Reading the interface of a minibinder for beta-porphyranase B

Our starting design is a 63-residue minibinder that sits against two strands and the neighboring loops of its target, bacterial beta-porphyranase B.

The target sequence: MRKTVLYLSAASLFLSSYTLKNDKEYSLAEEHIKNLPEAPEGYKWVVNEDYTDEFNGKRLNAAKWHAKSPYWTNGRPPATFKAENVSVKKGCLRIINTVLSPTEGLDGKPGDKYRLAGGAVASVKNQAHYGYYETRMKASLTTMSSTFWLSNRPVMKEIMKGGKKIKTWSSQELDIIETMGIIRSVNPDNPWNKTWNMQMNSNTHYWYQEQGGKRTDNTAKRSDVVSYMTDPSAEDFHTYGCWWVDANTVKFYYDGKYMYTIKPTTKYTDTPFDRPMFIHIVTETYDWEKQVPTAEDLKDKDKSTTYYDWVRAYKLVPIEE

The starting binder: TVRRFIRKLMASNLSNEEMLEKLWEFLDKFDIDDFSDEEQDMLYELYEYLTNGGNPNFDFRFR

Predicted complex (target, then binder):
């Protein structure tokens, strides 16, 4: 009698626990909606499950993410990307930055320009389009980058120029956060970077290329000032968010606080940011910043790792009446 | 047609500037609709390789 009742109660608790686990995981992202910008009248935020991941498993979810981007295989020298540097452990996506061994970093060729490695994670799906995108990240304590951003593949078009059809390529890049956890030197060409570890550094790039010409990087002004973080990006976890409002408006958020708006350039089209994108999570060396970590800088695995507690994506849907 | 063009180009002794001129000549022969989405990606990757020396974000996979 008591054992039979306890058995039924145990079975019920098991089903409730399974349901609560699914609701809890979904509910964490849904509960976070209260921290998002106020939805426009007639709309509500809903979780976009295609790009949302709490990283609570034992490995990266291969249905949602590539551990090594198929679109950016080698990276900027001297750092390449390795799938082995990406892991999911204890509720975080982790990208460790490492020194390559002489045989590991050469791709089988002596004198290879790569001697370090980070990671380049990309979403499997490429249909992120407007909405709110956010990560909770702790940057590595290194001169390698810690990032969260979106981009699309170039599309080819034709235009008439000088009475002749020419081919063009264009693509868009939405950088929610690009940070460097430590600043060891300042490139004199980029003196504003002396406080990079303290800046909410977001950007929009309209990449454009004409047949016979050079690829151009077309950025746009932030609403005016360097927006400072509360502490260096490697000190602790913070949230870095973006409301991709429409083709012409992107808003950026640090720990839920509005920082600034960018209006992407309309130099080539009235709707510059109207195409769907992939999500990217990348650690790399910037060859223009002239500061590369040493083997000593990468010895401590905790300091050389970028941690992502979660990625949460949201879309606006009409309120049903 | 795009794969054959790339193979022939990469087997040449041309400089990157000379290969880039060949790419422009090749594009002049076709309308955009003559290329699949994959072929358009390959042509863009070739362009990036030739102009950036495989820099900064791509390894030219057809080499």
């Amino acid at each position: 009698m008591r054992k039979t009742v306890l058995y039924l109660s145990a079975a019920s608790l098991f089903l409730s626990s399974y349901t609560l686990k699914n609701d809890k995981e979904y509910s964490l992202a849904e509960e976070h909606i209260k921290n998002l910008p106020e939805a426009p009248e007639g709309y509500k935020w809903v979780v976009n499950e295609d790009y949302t991941d709490e990283f609570n498993g034992k490995r990266l979810n291969a249905a949602k993410w590539h551990a090594k981007s198929p679109y950016w295989t080698n990276g900027r020298p001297p750092a390449t990307f390795k799938a082995e540097n990406v892991s999911v452990k204890k509720g975080c996506l982790r990208i460790i930055n490492t020194v390559l061994s002489p045989t590991e970093g050469l791709d089988g060729k002596p004198g290879d320009k790569y001697r370090l490695a980070g990671g380049a994670v990309a979403s499997v799906k490429n249909q992120a389009h407007y909405g709110y995108y956010e990560t909770r990240m702790k940057a590595s304590l290194t001169t390698m980058s810690s990032t969260f951003w979106l981009s699309n593949r170039p599309v080819m078009k034709e235009i008439m120029k000088g009475g002749k059809k020419i081919k063009t390529w264009s693509s868009q890049e939405l950088d929610i956060i690009e940070t460097m956890g430590i600043i060891r030197s300042v490139n004199p060409d980029n003196p504003w970077n002396k406080t990079w570890n303290m800046q909410m550094n977001s950007n929009t790039h309209y990449w454009y290329q004409e047949q016979g010409g050079k690829r151009t990087d077309n950025t746009a002004k932030r609403s005016d000032v360097v927006s400072y973080m509360t502490d260096p990006s490697a000190e602790d976890f913070h949230t870095y968010g973006c409301w991709w409002v429409d083709a012409n408006t992107v808003k950026f958020y640090y720990d839920g606080k509005y920082m600034y708006t960018i209006k992407p350039t309309t130099k080539y089209t009235d709707t510059p940011f109207d195409r769907p994108m992939f999500i990217h999570i990348v650690t790399e060396t910037y060859d223009w910043e002239k500061q590369v970590p040493t083997a000593e800088d990468l010895k401590d695995k905790d300091k050389s790792t970028t941690y992502y507690d979660w990625v949460r994506a949201y879309k606006l849907v009409p309120i049903e009446e | 047609t795009v794969r054959r063009f790339i193979r022939k180009l990469m087997a040449s002794n041309l400089s990157n500037e000379e290969m880039l001129e060949k790419l422009w000549e090749f594009l002049d022969k076709f309308d955009i609709d003559d290329f699949s989405d994959e072929e358009q990606d390959m042509l863009y990757e070739l362009y990036e390789y030739l102009t950036n020396g495989g820099n900064p974000n791509f390894d030219f996979r057809f080499r």

The binder's second helix rests on the target's Trp169 and Gln211. The loop after it makes backbone hydrogen bonds to the target's Lys167 and Glu158, and the third helix reaches Arg153, Met156, Gln209 and Arg215. Throughout, residues numbered 63 or below are the binder's, and higher ones are the target's.

Every structure here is computed, and every verdict on binding comes from those models rather than from measurement. Each round mutates the best design so far, called the reference.

Problem: Round 1 makes W24L and L27E. Trp24 lies against the target's Trp169, Gln211 and Gly212, while Leu27 touches Trp169 and Gln211 and bonds to Lys167 through its backbone. Is the variant predicted to bind worse than the reference?

Solution: Yes, far worse, and it has no reliable pose. Shrinking one hydrophobic side chain and charging another probably spoils the cover over Trp169, though their effects cannot be separated. The starting design stays.

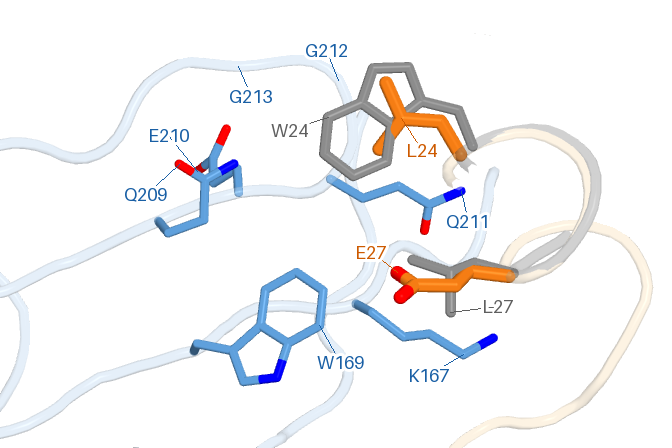
W24L and L27E laid onto the earlier pose near Trp169 and Gln211, with old side chains gray, new ones orange and target residues blue. Throughout, dashed lines are the polar contacts of just the one model drawn; the text counts only contacts that most of the models share.

Problem: Next come D28N and I32E. Asp28 forms a salt bridge with Lys164 and a hydrogen bond with Gln211, and Ile32 nestles against Met156, Lys157 and Glu158. Is it true that predicted binding is unaffected?

Solution: No, it drops, and the pair is set aside. The model cannot place the variant with confidence. Asparagine gives up the salt bridge's charge, and glutamate would bring an acid beside Glu158, so either could be responsible.

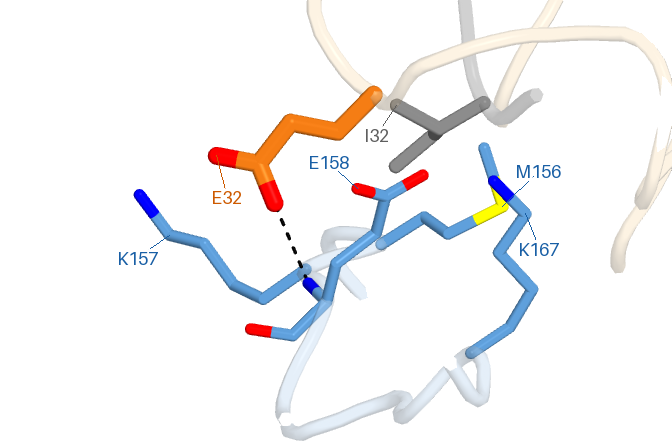
I32E with the target's Met156, Lys157, Glu158 and Lys167.

Problem: Phe35, in the binder's loop, leans on Met156. True or false: F35M makes a weaker binder in the model.

Solution: True, much weaker, so Phe35 stays. No dependable pose emerges. Methionine is hydrophobic too, which suggests that the flat, rigid ring matters, either against Met156 or in shaping the loop.

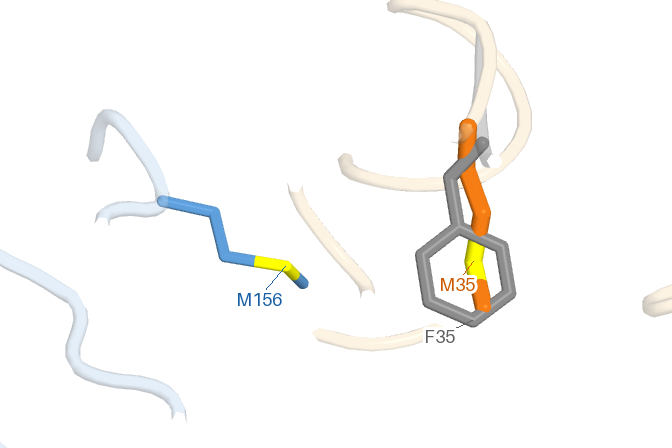
F35M laid onto the earlier pose beside Met156.

Problem: Now take I32V with Y44E. Ile32 touches Met156 through Glu158, and Tyr44 rests on Pro154 and Trp169 while hydrogen bonding to Arg215. How does predicted affinity change?

Solution: It rises, and this becomes the reference. The binder shifts. Val32 keeps the backbone bond to Glu158 and touches Met156 and Lys167, while Glu44 lies against Pro154, Val155 and Trp169. Smaller side chains may let the binder settle closer, but neither mutation can take the credit alone.

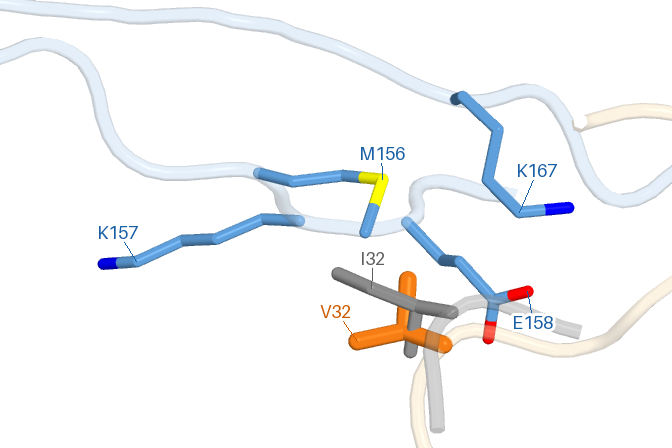
I32V beside Met156, Glu158 and Lys167.

Problem: This round pairs E45D with N55S. In the reference, Glu45 only grazes Arg153, and Asn55 just brushes Thr73. What should they do to the interaction?

Solution: Nothing notable; the predicted interaction holds, and the reference stays. Asp45 forms a salt bridge with Arg153, and Ser55 hydrogen bonds to the backbone of Pro70. Such peripheral bonds may gain little over bonding to water.

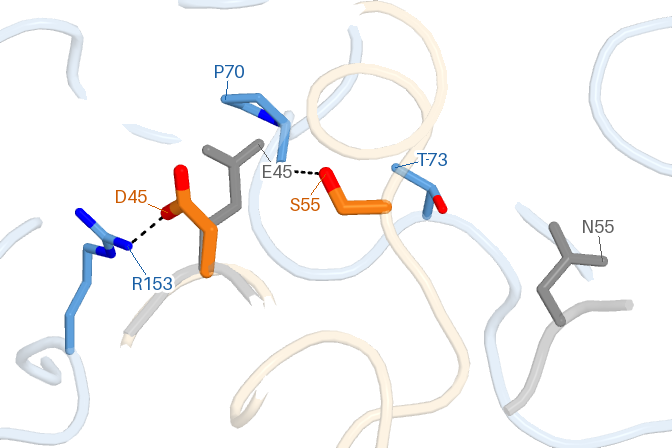
N55S and E45D near Pro70, Thr73 and Arg153, with the old binder laid onto the new pose.

Problem: Consider L27Q with F58L. Leu27 now contacts both Met156 and Trp169, whereas Phe58 hardly reaches Thr73. Is modelled binding better or worse?

Solution: Far worse, and both are dropped. The variant finds no convincing placement. A polar amide seems ill suited to the hydrophobic patch under Leu27, although Phe58 could also matter to the binder's own fold.

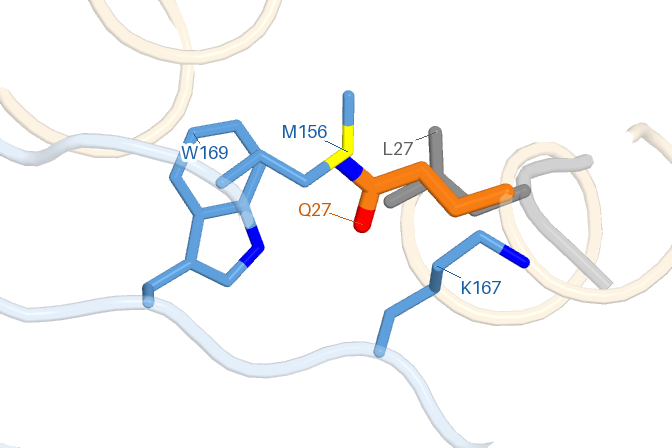
L27Q laid onto the earlier pose near Met156, Lys167 and Trp169.

Problem: E45K reverses the charge of the residue that grazes Arg153. Is this variant expected to bind worse than the reference?

Solution: No, they are comparable, and Glu45 remains. The pose shifts and Lys45 makes no lasting target contact. The side chain can probably turn toward solvent, making its charge unimportant.

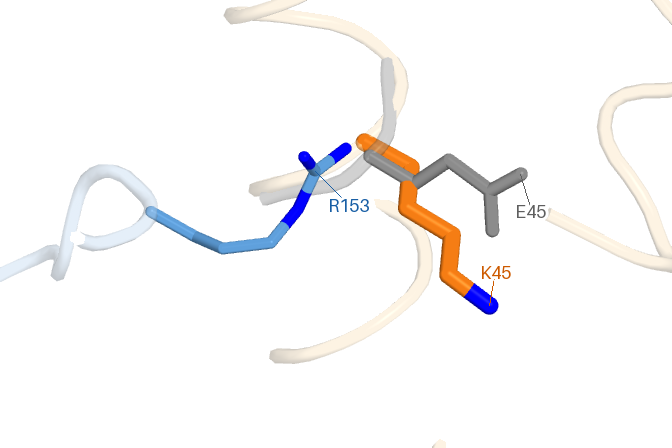
E45K and the target's Arg153.

Problem: Next are W24D and E45R. Trp24 spreads across Lys167, Trp169 and Gln209 through Gln211, while Glu45 still skims Arg153. Is it true that these leave predicted binding unaffected?

Solution: No, it rises, and both mutations are carried forward. Asp24 hydrogen bonds with Gln211 and the backbone of Gly212. Arg45 lies against Arg153 despite their like charges and bonds to the backbone of Pro154. The binder shifts, bringing its Leu23 onto Trp169. The new bonds and Leu23 plausibly make up for the lost ring, so position 24 need not be large or hydrophobic.

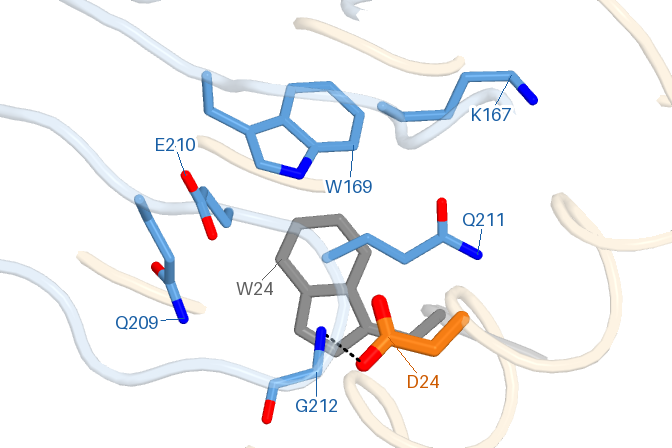
W24D near Trp169, Gln211 and Gly212.

Problem: Gln40, on the third helix, rests against Met156. True or false: Q40K weakens predicted binding.

Solution: False, it strengthens it, and Lys40 joins the reference. Lysine touches the same Met156, so the contacts do not explain the gain. Its longer hydrocarbon stem may simply fit the methionine better.

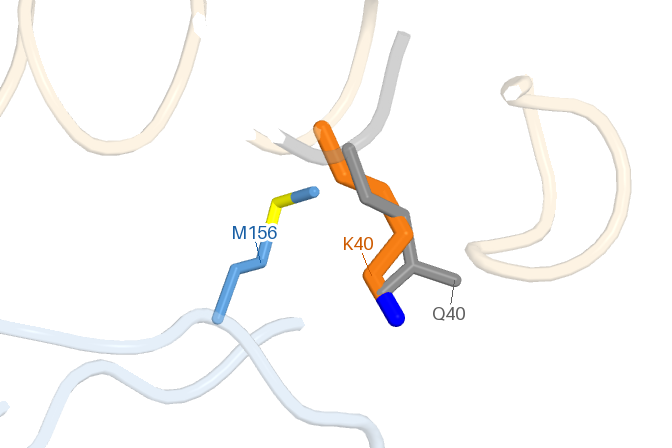
Q40K beside Met156.

Problem: Take L27V and V32D. Leu27 spans Met156, Lys167 and Trp169, and Val32 touches Glu158 and Lys167. How do they change affinity?

Solution: They probably lower it, so the reference stands. Both backbone bonds survive, but Val27 loses Met156 and Trp169, and Asp32 loses Lys167. Valine seems too short for the hydrophobic patch, and an acid next to Glu158 may add to the cost.

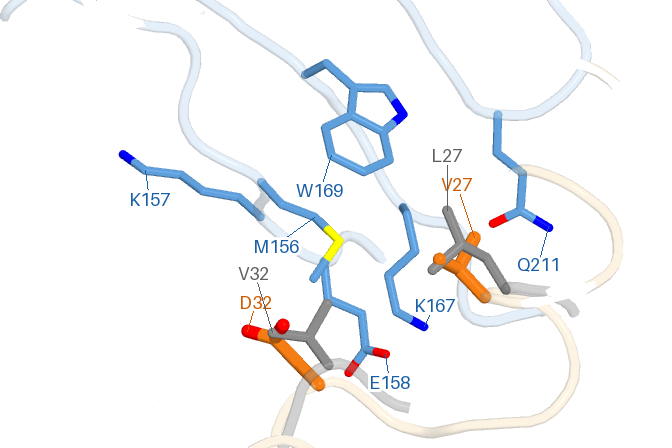
L27V and V32D near Met156, Glu158, Lys167 and Trp169.

Problem: Here K40Q comes with Y47M. Lys40 rests on Met156, while Tyr47 fits against Pro154, Trp169 and Gln209, hydrogen bonding to the last. What happens to the modelled interaction?

Solution: It loosens greatly, and neither mutation is kept. Gln40 still touches Met156, but Met47 retains only Trp169, and the shifted binder loses the contacts of Leu23 with Trp169 and Leu27 with Met156. Undoing Q40K likely explains part of the fall, and losing tyrosine's ring and hydroxyl the rest.

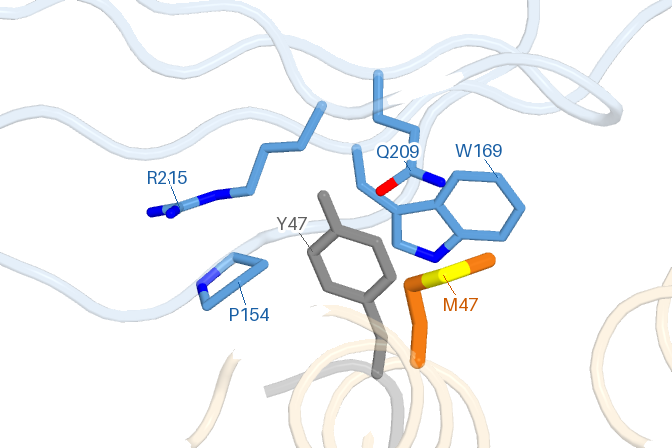
Y47M among Pro154, Trp169, Gln209 and Arg215.

Problem: V32I and R45E restore starting residues. Val32 touches Glu158 and Lys167, and Arg45 meets Arg153 and Pro154. Is predicted binding better or worse?

Solution: Neither; it looks about equal, and the reference stays. Ile32 adds Met156 and Lys157, Glu45 only skims Arg153, and the binder's Leu27 slips off Met156. Unless the effects cancel, this hints that Y44E and W24D mattered more than their partner mutations.

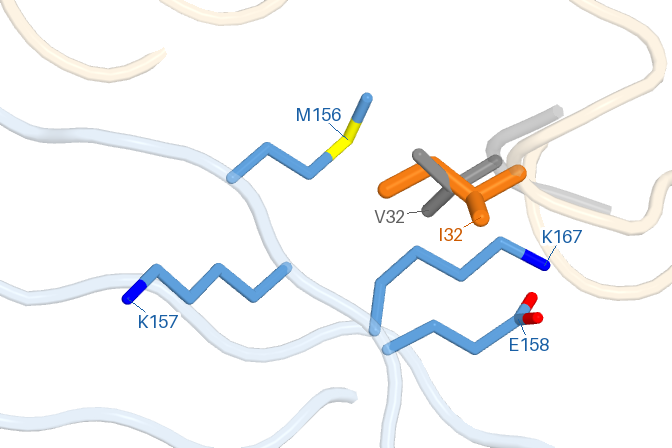
V32I beside Met156, Lys157, Glu158 and Lys167.

Problem: Now for L27W and D31E. Leu27 sits on Met156, Lys167 and Trp169, and Asp31 forms a salt bridge with Lys165 close to the acidic Glu158. Is the variant worse at binding in the model?

Solution: Yes, far worse, and it is discarded. Its pose is too uncertain to read. Tryptophan may be too bulky for leucine's space, though the longer acid at 31 could also disturb the loop.

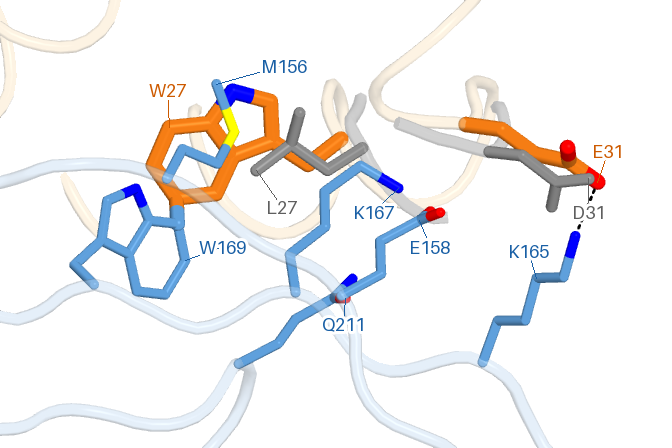
L27W and D31E near Met156, Glu158, Lys165 and Trp169.

Problem: This round combines L27E and R45L. Leu27 covers Met156 and Trp169, and Arg45 touches Arg153 and bonds to Pro154. Is it true that computed binding is unaffected?

Solution: No, it falls sharply, leaving the reference in place. The model settles on no trustworthy arrangement. Position 45 has tolerated several residues, so suspicion falls mainly on putting a charge against the hydrophobic patch at 27.

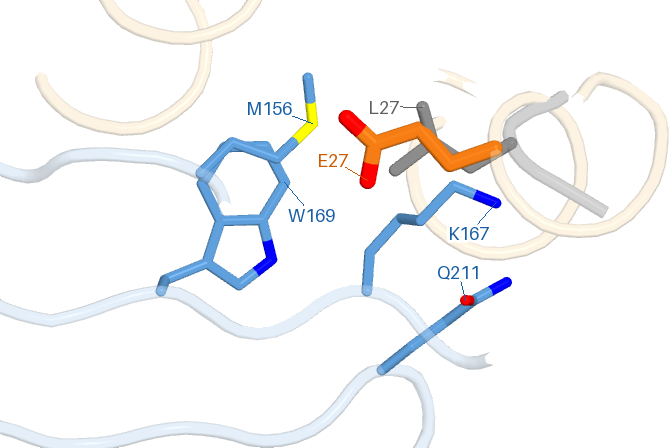
L27E laid onto the earlier pose near Met156, Lys167 and Trp169.

Problem: Consider L43M and Y47S. Leu43 touches Met156, and Tyr47 lies against Pro154, Trp169 and Gln209. True or false: the pair weakens predicted binding.

Solution: True, by a wide margin, so neither is adopted. No clear pose results. Serine is likely too small to fill tyrosine's place or reach Gln209, though L43M may contribute.

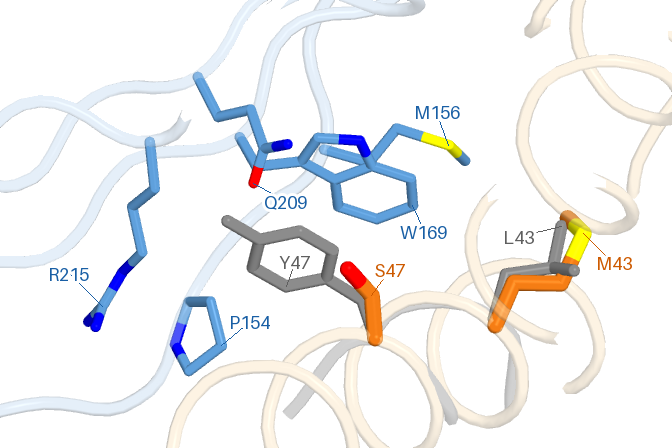
Y47S and L43M laid onto the earlier pose near Pro154, Met156, Trp169 and Gln209.

The best design overall is the one from round 9, carrying W24D, I32V, Q40K, Y44E and E45R. Its interface is confidently modelled, and it is predicted to bind far better than the start.

The final binder: TVRRFIRKLMASNLSNEEMLEKLDEFLDKFDVDDFSDEEKDMLERLYEYLTNGGNPNFDFRFR

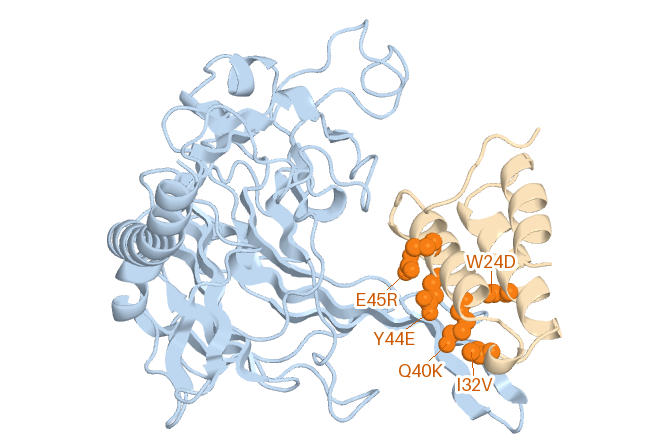
The whole final complex, with the target pale blue, the binder pale orange and side chains that differ from the start as orange spheres.

So what does this target want? The predictions favor close hydrophobic cover over its Met156 and Trp169, supplied by the binder's Leu23, Leu27, Phe35, Leu43 and Tyr47, with lysine preferred to glutamine at 40. Phe35 has the most direct support, since its mutation was tried alone. Every variant that replaced Leu27 or Tyr47 also fared worse, though always with a second mutation.

Around that core, the models favor backbone bonds to the target's Lys167 and Glu158, with valine or isoleucine at binder position 32. The best design has aspartate at 24, bonding to the Gln211 loop, and glutamate at 44, against Val155 and Met156. Position 45 accepts either charge. The predictions argue against polar, shorter or much bulkier residues at 27, acids at 32, and giving up the aromatic rings at 35 and 47.